# Editing a minibinder against the HPt domain of EvgS

The target was the HPt domain of sensor protein EvgS from Escherichia coli O157:H7: DLQLMQEILMTFQHETHKDLPAAFHALEAGDNRTFHQCIHRIHGAANILNLQKLINISHQLEITPVSDDSKPEILQLLNSVKEHIAELDQEIAVFCQQNN

The starting design was a 93-residue minibinder: MSEIEYLRELLRELEEFFEEVEEEGGDAEEIREVLRALREAVEAAVEAIENAESEEEAERAFLKARRKILRELFKYLAKNGGAGEELFRELLQ

This is the structural model for those sequences.
Amino acid sequence: DLQLMQEILMTFQHETHKDLPAAFHALEAGDNRTFHQCIHRIHGAANILNLQKLINISHQLEITPVSDDSKPEILQLLNSVKEHIAELDQEIAVFCQQNN
Amino acid sequence: MSEIEYLRELLRELEEFFEEVEEEGGDAEEIREVLRALREAVEAAVEAIENAESEEEAERAFLKARRKILRELFKYLAKNGGAGEELFRELLQ
Repeated sequence: DLQLMQEILMTFQHETHKDLPAAFHALEAGDNRTFHQCIHRIHGAANILNLQKLINISHQLEITPVSDDSKPEILQLLNSVKEHIAELDQEIAVFCQQNN
Repeated sequence: MSEIEYLRELLRELEEFFEEVEEEGGDAEEIREVLRALREAVEAAVEAIENAESEEEAERAFLKARRKILRELFKYLAKNGGAGEELFRELLQ
């Protein structure tokens, strides 16, 4: 069902577009609990859709405790998630155009 | 009425799935809220299908409900971890 797959991909986009900025904001605010909750949701969504690269990066974020020492690594990983989601956004847009 | 039967069967299957999730430690309050949303979607769809003025209108109501059910399941699994990933992927087929 192509229409169903489009709806699921749009739901994925909607949720990750909320979760990713929320993760950045939580990290800046020192709200580590909220940060990990946002990452957990991104990782879960990636798992459901078998998005291996996103799974790997978000898993590494989940298992890295937030501290002053780890924050540069966390920011690097978070920016990698952002870049990959942007790539997925382009792929999803192409998919939706081809099936419109 | 096979569309209504499909939705009711899907709901029963999901209720059984969430019983297992709760037994394995899932948050009872979240599970109740998801099941409430699923039941409401099925009830609304049954009413829409029964009141449809055409087969096309009935099919649109059916597909809308099925998509909403799968969207809610996706959101729950993303939030709580993917124990039900295989169930979700089966339902997409």

The site was mostly helical and combined two stretches of the target, D1 to E15 and H40 to N50. Target residues L4, I8, F12, A45, I48 and L49 offered nonpolar surface, alongside polar groups such as D1, E7, E15, H40 and N47. The binder met this surface with its third and fourth helices. Nothing was measured in the lab: every structure and outcome was a computational prediction. Each step edited the current lead, meaning the best design up to that point.

1. The edit Y76W, in binder helix 3, left predicted binding about the same. Neither tyrosine nor tryptophan made steady contact with the target, so the larger ring apparently had nothing to engage. Among small shifts elsewhere, the salt bridge to target D1 passed from binder R66 to R67. The starting design remained the current lead.

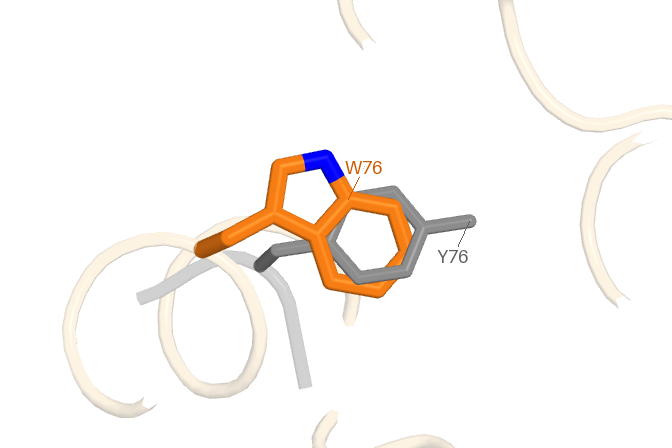
Y76W is shown with the old side chain in gray and the new in orange; target residues, blue in close-ups, are too distant to appear here. Dashes in these pictures mark polar contacts in a single prediction; the description keeps to bonds found in a majority of the models.

2. K75R, also in helix 3, made no appreciable difference to predicted binding and was dropped. The lysine had rested against target E15, whereas arginine formed a salt bridge with it and reached target T11. Meanwhile, binder R71 lost T11 and binder K79 lost its backbone hydrogen bond to target H40. The gains and losses may have cancelled.

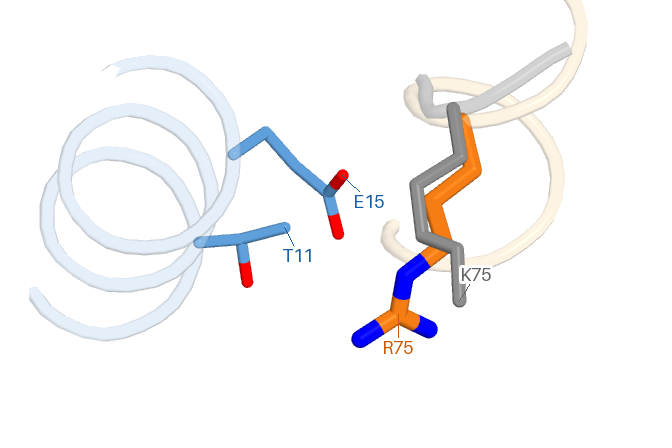
K75R is shown with target T11 and E15.

3. With N80S, at the end of helix 3, predicted binding was essentially unchanged. Asparagine had made no steady target contact, and serine only grazed target H40. The backbone of binder G81 gained a hydrogen bond to H40, but binder R71 and E85 lost their packing against target T11 and I48, respectively. The edit was not kept.

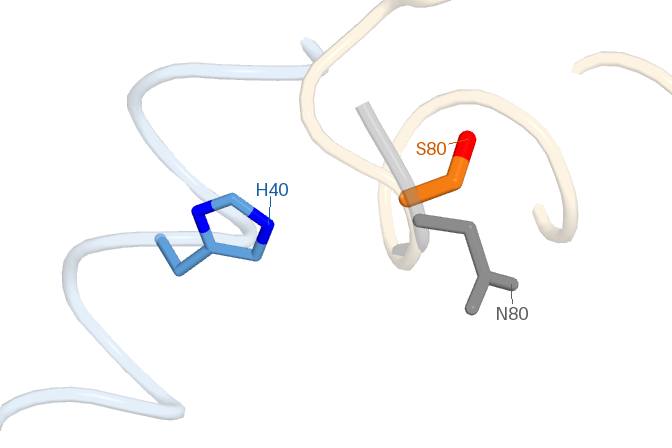
N80S appears beside target H40.

4. F88V, in binder helix 4, weakened predicted binding and was discarded. The phenylalanine had lain against target I8 and I48, linking the two stretches of the site. The valine variant could not be placed reliably, so its contacts were unknown, but such a short side chain probably could not span that surface.

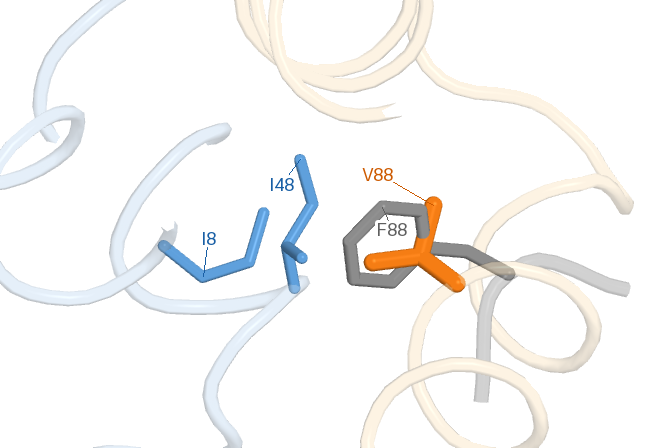
F88V is drawn with target I8 and I48.

5. Predicted binding was also weaker with F88I, and F88 stayed. Isoleucine is one carbon larger than valine, yet the modelled complex was again uncertain. Together, these edits suggested that hydrophobicity alone was insufficient, and that target I8 and I48 were better served by the reach or flat face of a ring.

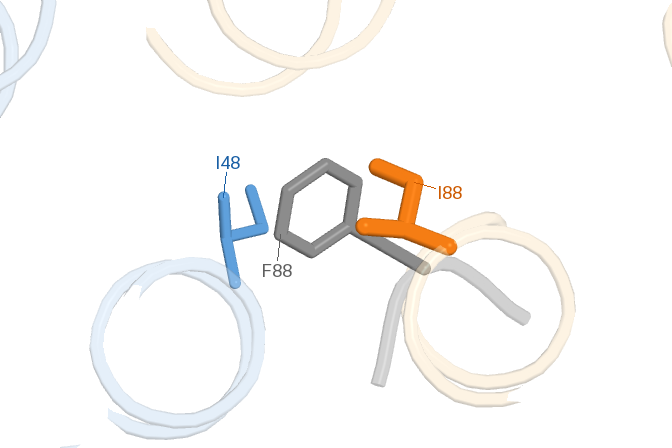
F88I is shown with target I48, the old binder laid onto the new pose.

6. The helix 3 edit F74I gave weaker predicted binding and was set aside. Binder F74 had occupied the heart of the site, touching target I8, T11, F12, A45, I48 and L49. No dependable arrangement emerged with isoleucine, whose shorter, branched side chain presumably filled that space poorly.

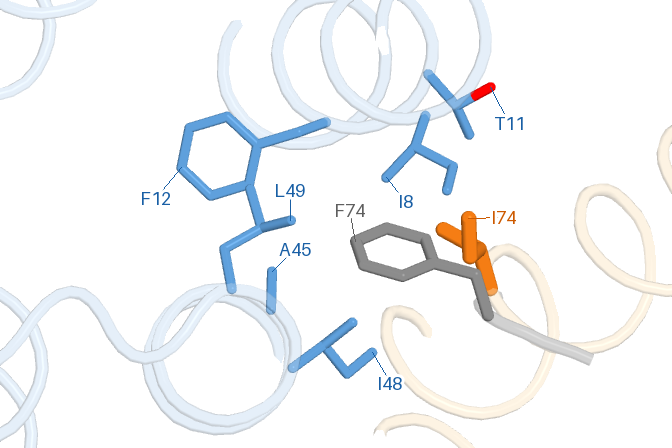
F74I is shown among target I8, T11, F12, A45, I48 and L49.

7. F74M likewise made predicted binding weaker, leaving the current lead unchanged. Methionine is longer and more flexible than isoleucine and often adapts to nonpolar pockets, but this variant had no trustworthy pose either. That pointed to a preference for a broad, rigid ring at position 74.

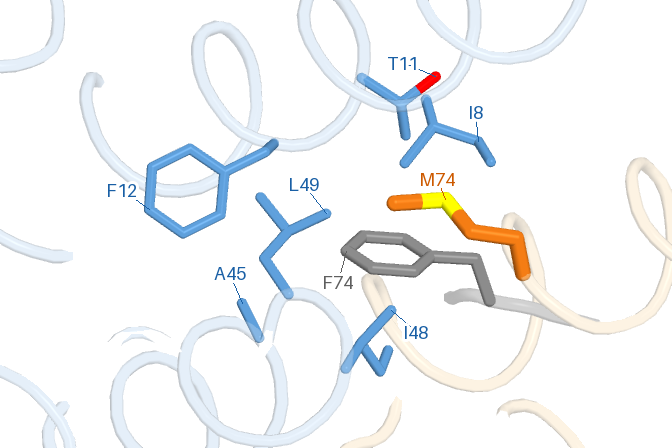
F74M appears with target I8, T11, F12, A45, I48 and L49.

8. F74Y made predicted binding slightly stronger, and this variant became the current lead. Tyrosine preserved the ring and its contacts with target I8, T11, F12, I48 and L49, though not A45. Binder R71 also lost target T11, and binder K75 lost target E15. The new hydroxyl showed no hydrogen bond to the target, so the contacts did not explain the small gain.

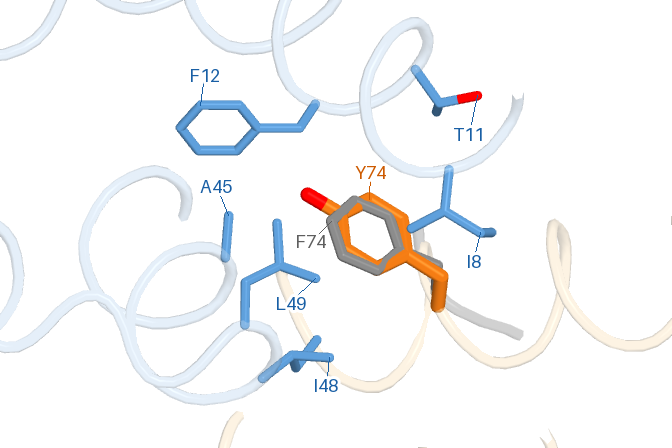
F74Y is drawn among target I8, T11, F12, A45, I48 and L49.

9. Predicted binding stayed about level with K79L, late in helix 3, and the edit was not retained. In the current lead, lysine only brushed target H40 and R41. Leucine settled against R41 and binder R71 reached target I8, but binder Y74 lost target F12. The added packing may have been offset by that central loss.

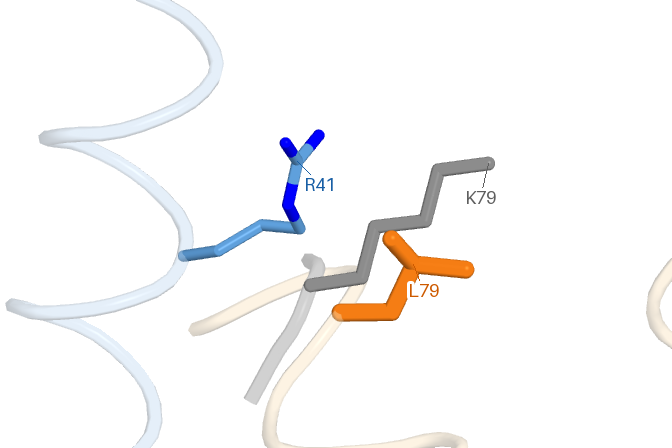
K79L is shown next to target R41.

10. N80L strengthened predicted binding and joined F74Y in the current lead. Leucine, like asparagine, hardly touched target H40, so the benefit seemed indirect. Binder Y74 gained contact with target A45, and the backbone of binder G81 formed hydrogen bonds to target H40 and N47. Serine had produced the H40 bond without benefit in step 3, so that bond alone was an unlikely cause. Leucine favors helices more than either residue and may have steadied the end of helix 3 and the following loop.

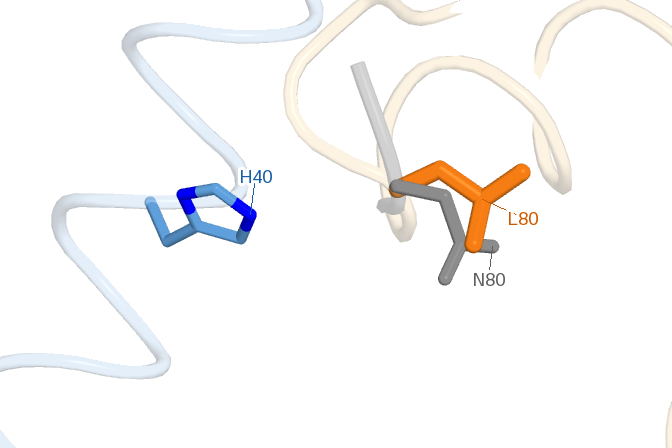
N80L is drawn beside target H40.

11. After A78S, in helix 3, predicted binding was weaker, so alanine stayed. Both side chains sat against target A45, but with serine present, binder Y74 lost its own contact with that residue. A hydroxyl is costly to bury without a hydrogen-bond partner, and it may have been too polar or bulky for this spot.

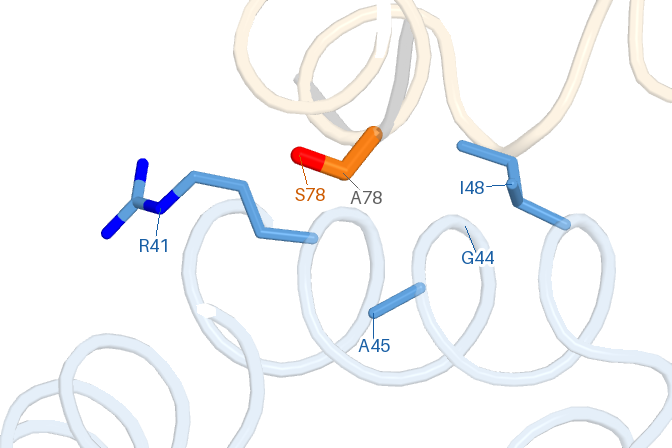
A78S is shown with target R41, G44, A45 and I48.

12. L70G, earlier in helix 3, led to weaker predicted binding and was rejected. Leucine had covered target L4, whereas glycine only skimmed L4 and I8. Binder R67 lost its salt bridge to target D1, and binder R89 lost its hydrogen bonds to the target backbone at N47 and I48, although binder K75 regained target E15. Glycine removes the side chain and tends to destabilize helices, which could explain such widespread changes.

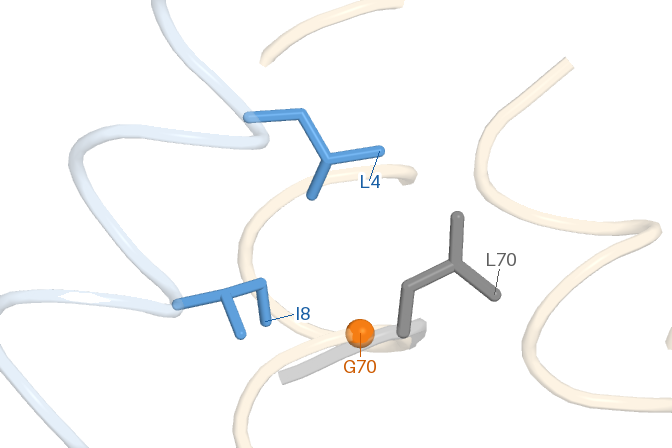
L70G appears with target L4 and I8.

13. The neighboring edit R71V produced stronger predicted binding and was carried forward. Arginine had formed a salt bridge with target E7 and leaned on T11; valine made only glancing contact with target L4, E7, I8 and T11. These contacts did not account for the gain. Possibly a compact nonpolar group suited the edge of the hydrophobic patch better than a long charged one, since exposed salt bridges often contribute little.

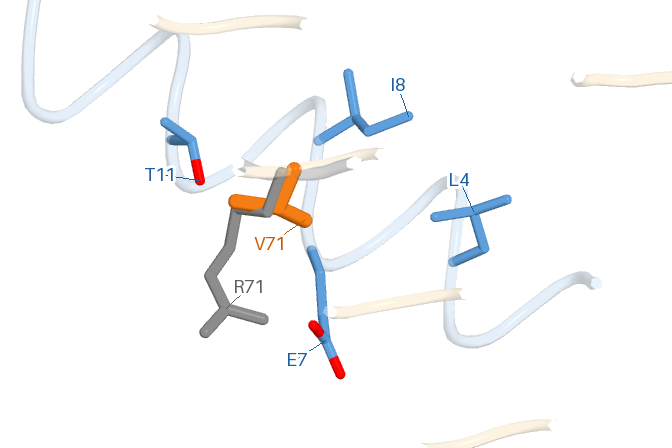
R71V is shown with target L4, E7, I8 and T11.

14. E85K reversed a charge in helix 4, and predicted binding became stronger. Glutamate had scarcely reached target N47 and I48 in the current lead, while lysine packed against both. Its longer hydrocarbon stem probably covered I48 better, and its positive charge may have suited a target that is acidic overall. The edit was kept.

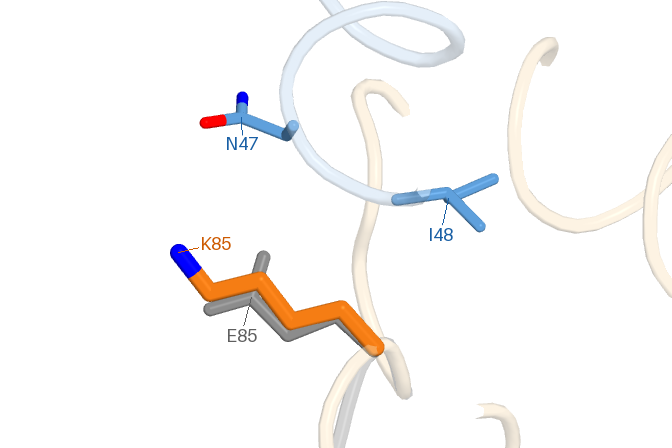
E85K is drawn with target N47 and I48.

15. With K85W, predicted binding was far weaker, and lysine was retained. Tryptophan still lay against target N47 and I48, but contacts shifted elsewhere. Binder R67 lost its salt bridge and packing with target E7, and binder Y74 lost target A45. New contacts from binder R67 to target Q3, and from binder R89 to target I48 and N50, evidently did not compensate. The bulky ring may have altered how the whole binder sat.

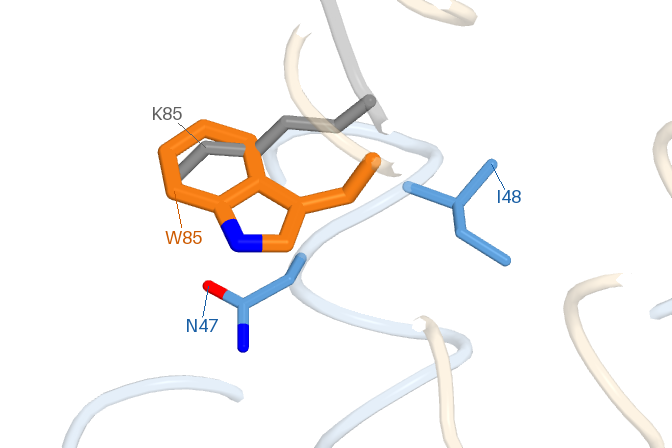
K85W appears beside target N47 and I48.

The best design came from step 14 and carried R71V, F74Y, N80L and E85K: MSEIEYLRELLRELEEFFEEVEEEGGDAEEIREVLRALREAVEAAVEAIENAESEEEAERAFLKARRKILVELYKYLAKLGGAGKELFRELLQ

Its predicted binding was far stronger than that of the starting design, although confidence in the modelled interface was only moderate.

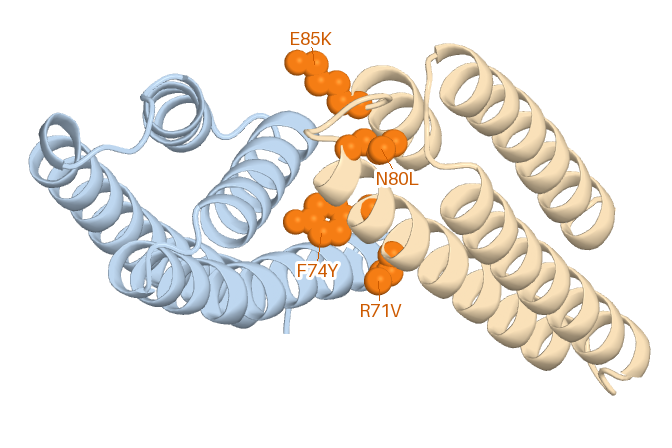
The whole final complex is shown with the target in pale blue, the binder in pale orange and the side chains that differ from the start as orange spheres.

For this target, the predictions favored aromatic rings on the nonpolar surface around I8 and I48: tyrosine, narrowly ahead of phenylalanine, at binder position 74, and phenylalanine at 88. They also favored leucine at 70 against target L4 and a small alanine at 78 against target A45. Binder L77 and L92 added packing, R66 and R67 paired with acidic target residues, and R89 bonded to the target backbone, though none of these was tested by an edit.

Around that core, the predictions preferred compact valine at binder position 71, helix-friendly leucine at 80 and long, flexible lysine at 85. The changes to avoid, by the same predictions, were removing the ring at 74 or 88, stripping the side chain from 70, adding a hydroxyl at 78 and placing bulky tryptophan at 85.